The target is a DUF481 domain-containing protein from Vibrionaceae: MKTSTKALLLASLLSSYTMADTSDNEAVINPDDLQDVTKINPQAAFFVTSDSDVRVSGIFSGKWNDNTNFSGFAEGIFGDKYGEDEFDTKYIGGRAQYFQAHGFDNSYIPRAGFSLDLVHKTQHGLDDTVLFSAGTVIAIDSRFTPGFQMFPNVAYTTGEVFGKSADGYLVNLFMTKPIGDNGAFMLAWPEYFDVSGSTVELESKSLNVIFQTPVKTNFGQWVVSKFSYNETNVTMPNGTKLKGDGELTLELGMKWYF

The starting binder is a nanobody (VHH): QVQLQESGGGLVQAGGSLRLSCAASGSLFPLPIMGWYRQAPGKLRELVAAIYLGGRTNYADSVKGRFTISRDNAKNTVYLQMNSLKAEDTAVYYCNAESGPMLTSEEYWGQGTQVTVSS

In silico complex, binder last:
């Protein structure tokens, strides 16, 4: 058996903003012109995890106009649904996020907007978990965060945990920092879910640290690594409490701009 | 701070060709879109061509088939090959780039280079 060094790549959920213009009727981009144009920059990514899972992501960012930015992704995770120590490609879960922010005449919070988030997890022998969150996102003025950018996000969460209704909240903090002078950067992303219902509870604490570096001759292609810590505690419908021990995951992948 | 330096402008006869270059320096983030705008006296600045990190391009209708945009990502340099030039192509041509992480963006402009097409 030959185990090659796995290509080892993960796209960040929070890529840098990029712009894509899909048609000539988007008109002239001109600072002296009152006309705004839509710019969209699609990306795709593929990863292998230290859990022998595969993650596939579609990522996008851009501007609807000069005052409105957006970013988001949708991804699926494929792997060993039954824990049999075999590399497997069955769907085991996914997530989608969308952020939209608008400019304000405010020097402390120059941009703010809304967030949408959908999480889907499957598990053997249990009904699915599906959580939808809607909330706000804020861009902190970089004068208060020299050398990096910061985007707090809080959201109301509703949906089902193991098939039973639950509500609660989601809190994210997204932080980005350039590394060196060759286009590489880091994203740090602590996250907290806390949802409960009459018979179920789910509390999830995560820290994700994502490093991205362009392939030197073509910034359209990136090498990405992700280090994740996750601790999830649940109360199941039958009252059983499961406390996570904290899990570390390394993911490595490639990302492409289109 | 990102700085954009244009070169290659000048005077050319109608039907002729020019190649503009714009080199970017000082960027700490990728420049996902670079492009060229132009402004004739008394007119609004208009997009001429744009090129994205993935290689996708966008052209104004008035230049399609005559102008070609390309980039060398290793040098952070964008080029505009202008063929079959017409008098109405006379303008100051500006290089433009955008960069920014997540829900922000920063836009950078060059100082411009004059292109004059004589009849």
């Amino acid at each position: 058996m030959k185990t090659s060094t796995k290509a080892l790549l993960l796209a960040s959920l929070l890529s840098s903003y990029t712009m894509a213009d899909t048609s000539d009727n988007e008109a002239v981009i001109n600072p002296d012109d009152l006309q705004d144009v839509t710019k969209i920059n699609p990306q795709a990514a593929f990863f292998v995890t230290s859990d022998s899972d595969v993650r596939v992501s579609g990522i996008f960012s851009g501007k609807w106009n000069d005052n409105t930015n957006f970013s988001g992704f949708a991804e699926g995770i494929f792997g060993d649904k039954y824990g049999e120590d075999e590399f497997d490609t069955k769907y085991i879960g996914g997530r989608a996020q969308y952020f939209q922010a608008h400019g304000f005449d405010n020097s402390y919070i120059p941009r703010a907007g809304f967030s949408l988030d959908l999480v889907h997890k499957t598990q053997h022998g249990l009904d699915d978990t599906v959580l939808f969150s809607a909330g706000t996102v804020i861009a902190i003025d970089s004068r208060f965060t020299p050398g990096f950018q910061m985007f707090p996000n809080v959201a109301y969460t509703t949906g089902e945990v193991f098939g039973k209704s639950a509500d609660g909240y989601l809190v994210n903090l997204f932080m980005t920092k350039p590394i060196g002078d060759n286009g590489a950067f880091m994203l740090a992303w602590p996250e907290y879910f806390d949802v409960s219902g009459s018979t179920v509870e789910l509390e999830s604490k995560s820290l994700n640290v994502i490093f991205q570096t362009p392939v030197k001759t073509n910034f359209g292609q990136w090498v990405v690594s992700k280090f994740s810590y996750n601790e999830t505690n649940v109360t199941m419908p039958n009252g059983t409490k499961l406390k996570g021990d904290g899990e570390l995951t390394l993911e490595l992948g490639m990302k492409w701009y289109f | 701070q990102v700085q954009l330096q244009e070169s290659g402008g000048g005077l050319v006869q109608a039907g002729g060709s020019l190649r503009l270059s714009c080199a970017a320096s000082g960027s700490l983030f990728p420049l996902p879109i670079m492009g060229w705008y132009r402004q004739a006296p008394g007119k609004l600045r208009e997009l001429v061509a744009a090129i994205y990190l993935g290689g996708r391009t966008n052209y104004a209708d008035s230049v399609k088939g005559r102008f070609t945009i390309s980039r060398d990502n290793a040098k952070n340099t964008v080029y505009l090959q202008m063929n079959s030039l017409k008098a109405e192509d006379t303008a100051v041509y500006y290089c433009n780039a955008e960069s920014g992480p997540m829900l922000t963006s920063e836009e950078y402009w060059g100082q411009g280079t004059q292109v004059t097409v004589s009849s």

The site consists of target strands and their adjoining loops, with a hydrophobic patch around F99, V137, F151 and F174. The nanobody rests M102 and L103 of CDR3 on this patch, while CDR1 meets target P178 and W222, and CDR2 reaches the target's C-terminal Y257 and F258. Residues are numbered sequentially along each chain, without an antibody numbering scheme.

Every structure and every effect on binding described here comes from computational prediction rather than measurement. Each step mutates the template, meaning the best design so far, and is judged against it.

## Step 1: P30L, M102H and E107Q

Together, P30L in CDR1 and M102H and E107Q in CDR3 give a large predicted loss. In the template, P30 lies against target W222, M102 sits among target F99, F151 and F174, and E107 grazes target K39. The variant cannot be placed reliably on the target. A polar histidine may suit the phenylalanine cluster poorly, but the effects of the three mutations cannot be separated.

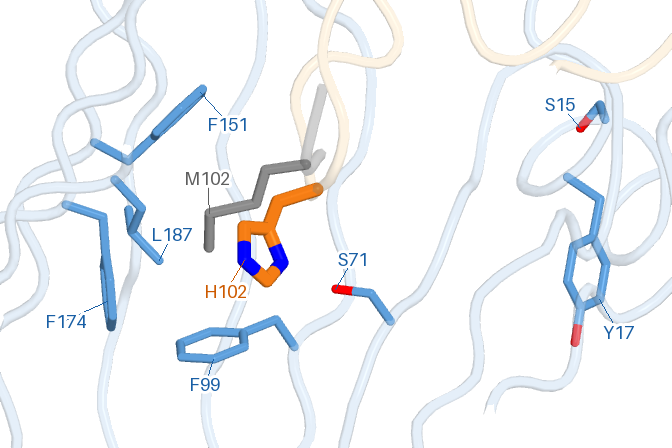
M102H near target F99, F151 and F174, with the old side chain in gray, the new one in orange and target residues in blue. Here and below, any dashes link polar atoms that lie close in one sampled model; the discussion ignores those that don't recur across predictions.

## Step 2: M102W

M102W alone is predicted to be harmful. Flexible methionine can adapt to target F99, F151 and F174, whereas the tryptophan variant has no dependable binding geometry. Hydrophobicity is apparently not enough here, and the fused indole ring may be too bulky.

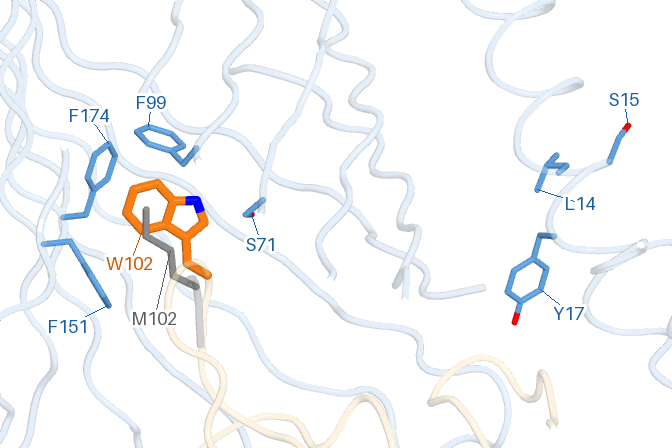
M102W beside target S71, F99, F151 and F174.

## Step 3: L103P

The CDR3 mutation L103P is computed to be strongly unfavorable. Leucine contacts target F70, F99, A101, V137 and F151, and its backbone hydrogen-bonds to target R111. With proline, the binder's placement becomes uncertain. Proline has less reach, lacks an amide hydrogen and constrains the backbone, so it could disturb both the packing and the shape of the loop.

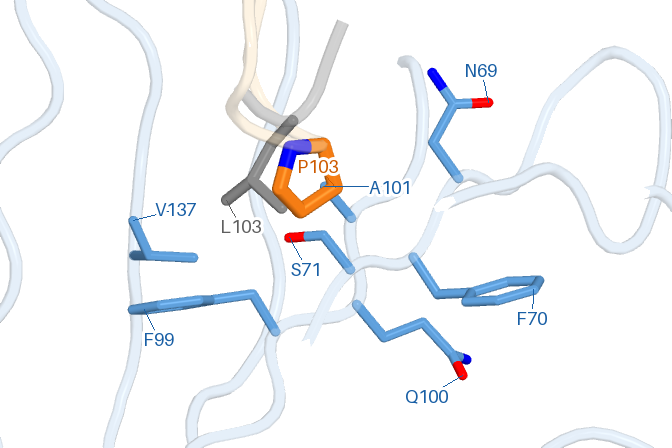
L103P among target F70, F99, A101 and V137.

## Step 4: Y52W, Y59H and M102I

Combining Y52W and Y59H in CDR2 with M102I is predicted to be very harmful. Neither tyrosine touches the target consistently in the template, and the variant yields no trustworthy complex. Suspicion falls on position 102, where β-branched isoleucine may fit the target's phenylalanines badly, although the CDR2 mutations could also contribute.

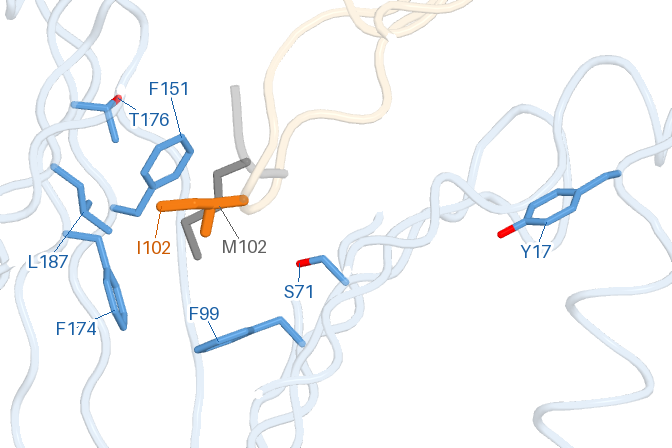
M102I facing target F99, F151 and F174.

## Step 5: Y52I

Y52I on its own brings a predicted loss. The tyrosine has no lasting target contact, and the isoleucine variant settles into no reliable arrangement, so contacts do not explain the result. An indirect effect on the shape of CDR2 is possible.

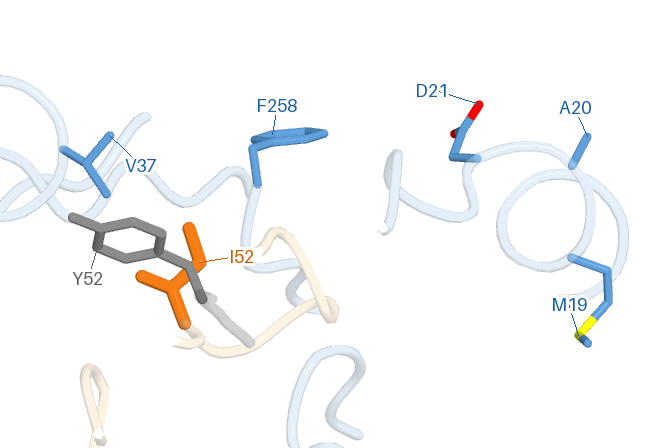
Y52I with target M19, A20, D21, V37 and F258.

## Step 6: F29Y

F29Y in CDR1 produces a large predicted gain, and the variant becomes the template. Phenylalanine rests on target P178. Tyrosine keeps that contact, reaches target F185 and hydrogen-bonds to target T176. The added hydroxyl plausibly anchors the ring where polar and nonpolar surfaces meet.

Elsewhere, binder P32 gains contact with target N41 and Y257, and the backbone of binder S105 bonds to target N69. The gain comes even though binder E98 loses its salt bridges to target K39 and K63.

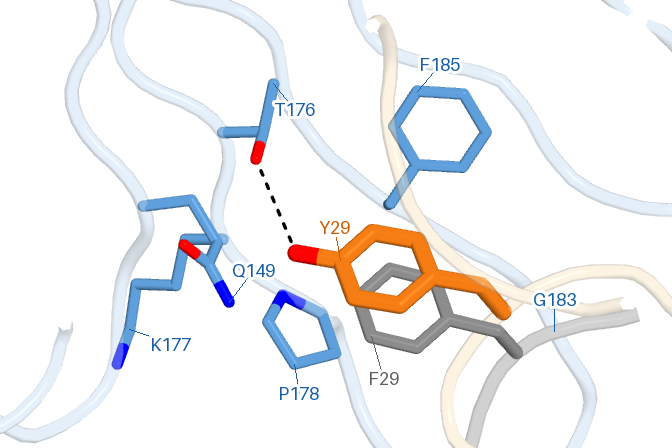
F29Y beside target T176, P178 and F185.

## Step 7: Y52K

Y52K is computed to be unfavorable. Tyrosine now brushes target I40, N41 and F258, while lysine brushes only I40 and N41. The binder shifts, and its framework residue R45 loses backbone hydrogen bonds to target D33 and Q35 and contact with target L34. The cost may lie in this rearrangement more than at position 52 itself.

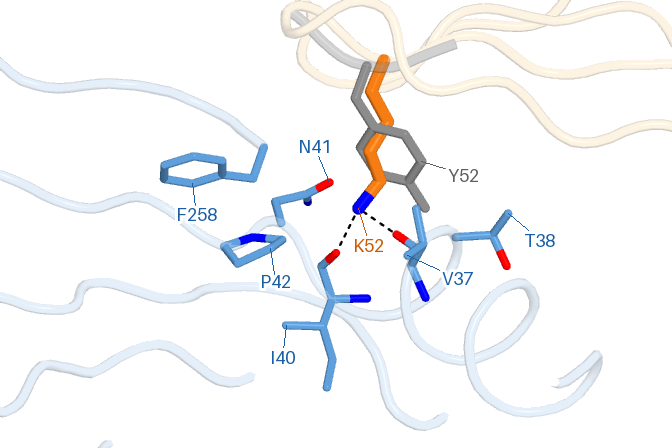
Y52K near target I40, N41 and F258.

## Step 8: T104A

For T104A in CDR3, the result is a predicted loss. Alanine still touches target F151, as threonine does, but the binder moves. Its P32 leaves target N41 and Y257, and its S105 loses the bond to target N69. New salt bridges, from binder E98 to target K39 and binder E107 to target K63, apparently do not compensate. Threonine may help to position the loop.

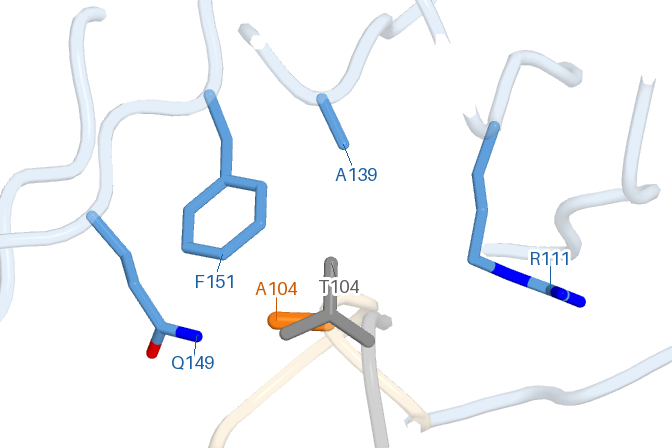
T104A with target R111, Q149 and F151.

## Step 9: S105Q

S105Q in CDR3 is predicted to be harmless but of no clear benefit, so the template keeps serine. Glutamine retains the backbone bond to target N69 and adds a hydrogen bond to the backbone of target G62. Binder L53 also gains a backbone bond to target G220. These additions may be offset as binder P32 loses target Y257 and binder R45 loses its bonds to target D33 and Q35.

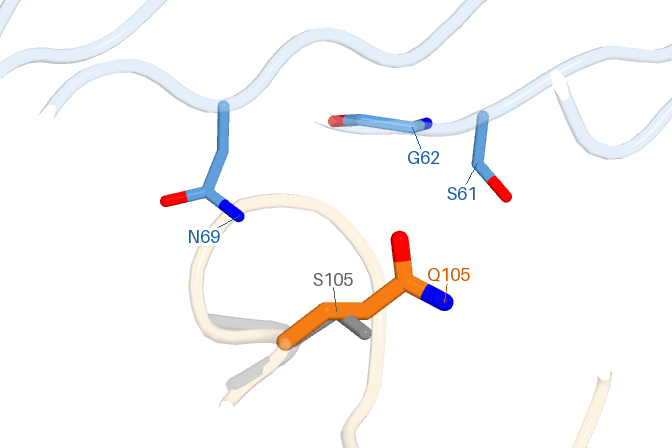
S105Q near target S61, G62 and N69.

## Step 10: P32L, G54S and E106D

The combination of P32L in CDR1, G54S in CDR2 and E106D in CDR3 is predicted to be helpful, and all three enter the template. L32 touches target N41 and Y257, as proline does. Where glycine only skims target Y257 and F258, S54 lies against both and hydrogen-bonds to the F258 backbone. D106 just reaches target Q149, whereas glutamate has no consistent partner.

Binder E98 regains its salt bridge to target K39, while some hydrogen bonds disappear, including that from binder S105 to target N69. Serine makes the clearest local addition, but the gain belongs to the set.

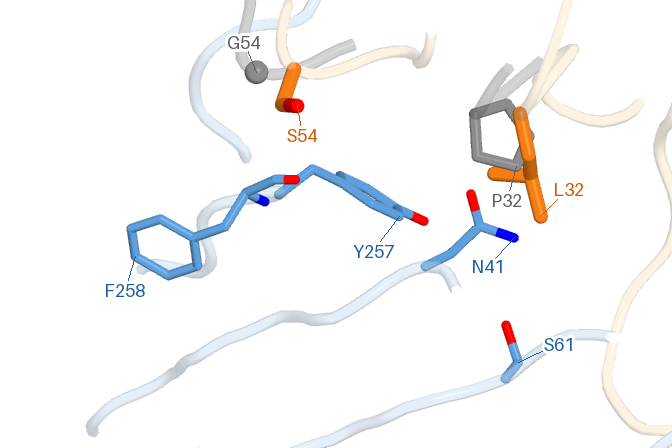
P32L and G54S with target N41, Y257 and F258.

## Step 11: R56L

R56L in CDR2 carries a large predicted loss. Arginine hydrogen-bonds to the target backbone at I40 and F258, whereas leucine makes only glancing contact with F258. This position probably needs a long hydrogen-bond donor that can reach backbone carbonyls, a role no hydrocarbon side chain can fill.

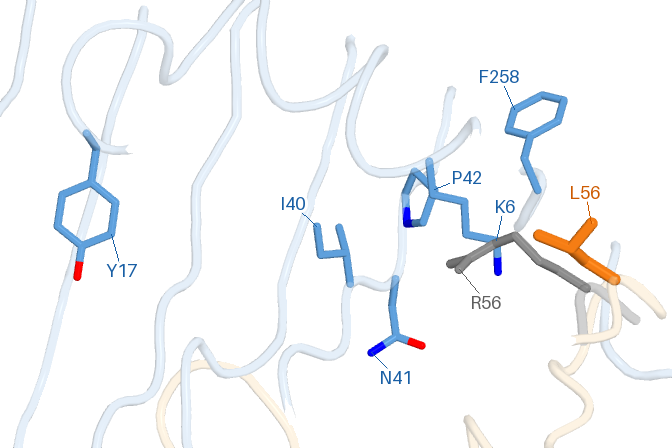
R56L near target I40, N41, P42 and F258.

## Step 12: Y52N, S54G and P101V

Taken together, Y52N, S54G and P101V are computed to be about neutral, and none is carried forward. N52 trades tyrosine's contact with target N41 for contact with target T38 and hydrogen bonds to the target backbone at V37 and I40. G54 gives up serine's hold on the target's C-terminus. In CDR3, V101 keeps target T176 and exchanges target Q149 for F185. The binder also shifts, and its R56 loses the bond to target I40. Gains and losses may cancel, so no single mutation is shown to be neutral.

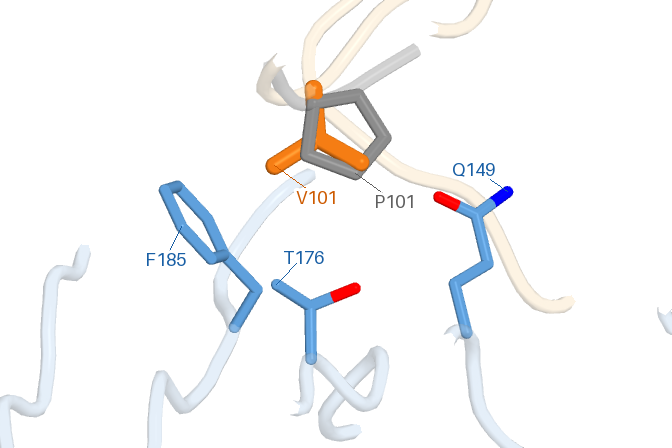
P101V beside target Q149, T176 and F185.

## Step 13: M102F

M102F is computed to be favorable and joins the template. Phenylalanine preserves methionine's contacts with target F99, F151 and F174 and adds target S71. Farther away, binder R45 recovers its backbone bond to target D33. A single nonpolar ring seems to fill the aromatic patch without the bulk of tryptophan. The losses with polar histidine and branched isoleucine fit this reading, though both come with other mutations.

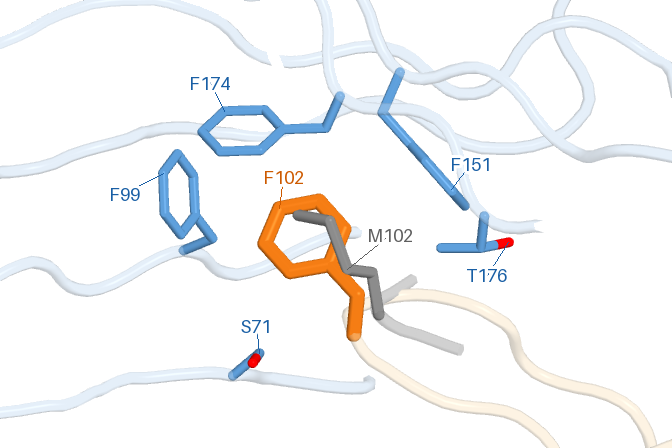
M102F among target S71, F99, F151 and F174.

## Step 14: S54N

S54N is predicted to be harmful. Like serine, asparagine lies against target Y257 and F258 and bonds to the F258 backbone, so the local contacts leave the loss unexplained. Binder R45 loses its bond to target D33 while binder N73 gains target F219, which may reflect a small adjustment to the larger side chain.

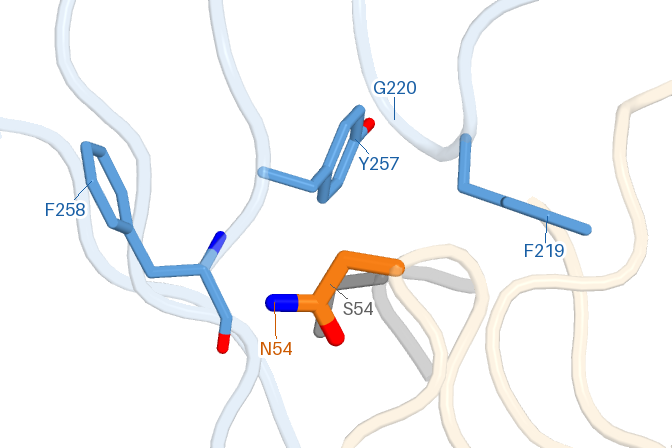
S54N with target F219, G220, Y257 and F258.

## Step 15: Y29R

Y29R results in a predicted loss. Tyrosine nestles against target T176, K177, P178 and F185, with hydrogen bonds to T176 and the K177 backbone. Of these partners arginine keeps only P178, and it meets target S16, Y17 and T18 instead. Although arginine can donate hydrogen bonds, its flexible, charged chain seems a poor substitute for a hydroxyl held on a rigid ring.

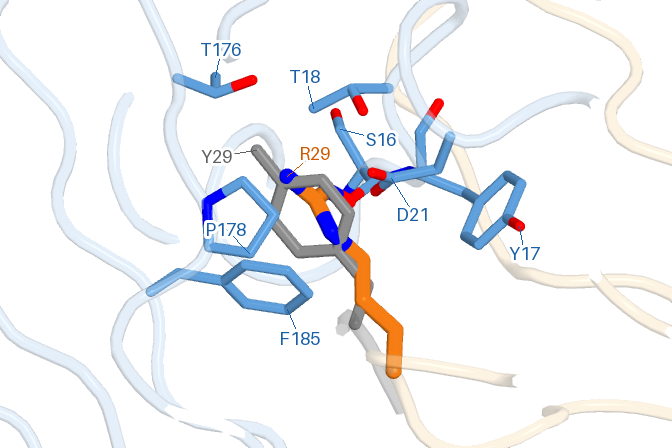
Y29R with target S16, Y17, T18, T176, P178 and F185.

## The resulting design

The best design overall is the template from step 13: QVQLQESGGGLVQAGGSLRLSCAASGSLYPLLIMGWYRQAPGKLRELVAAIYLSGRTNYADSVKGRFTISRDNAKNTVYLQMNSLKAEDTAVYYCNAESGPFLTSDEYWGQGTQVTVSS

It carries F29Y, P32L, G54S, M102F and E106D. Its predicted gain over the starting nanobody is large, and its interface is modelled with confidence.

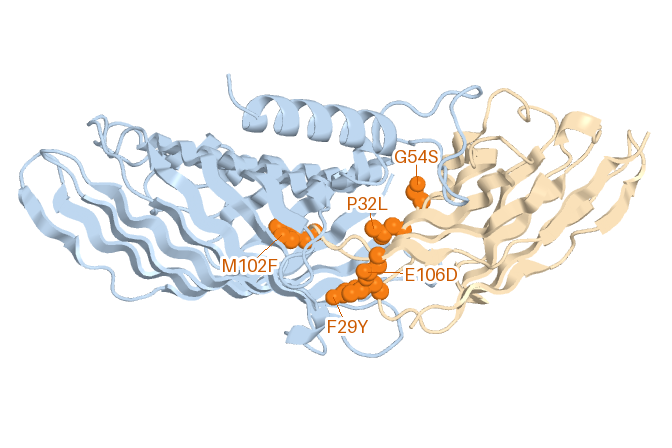
The whole final complex, with the target in pale blue, the binder in pale orange and the side chains that differ from the start as orange spheres.

The predictions favor a binder that covers the target's hydrophobic patch with well-fitted nonpolar side chains, phenylalanine at 102 and leucine at 103, with threonine beside them at 104. In CDR1 they favor tyrosine at 29, which combines ring packing against target P178 and F185 with a hydrogen bond to target T176. In CDR2 they favor donors to the target backbone: a long arginine at 56 and, less certainly, a small serine at 54. The binder's framework around R45 adds backbone pairing with the target loop from D33 to Q35. L32 and D106 are retained, but their separate value is unknown.

The same predictions argue against tryptophan at 102, proline at 103, alanine at 104, arginine at 29, asparagine at 54 and leucine at 56. They also disfavor isoleucine and lysine at 52, even though that position makes little contact. Added salt bridges or hydrogen bonds do not by themselves ensure a predicted gain, which appears to depend on improving the local fit while keeping the main anchors in place.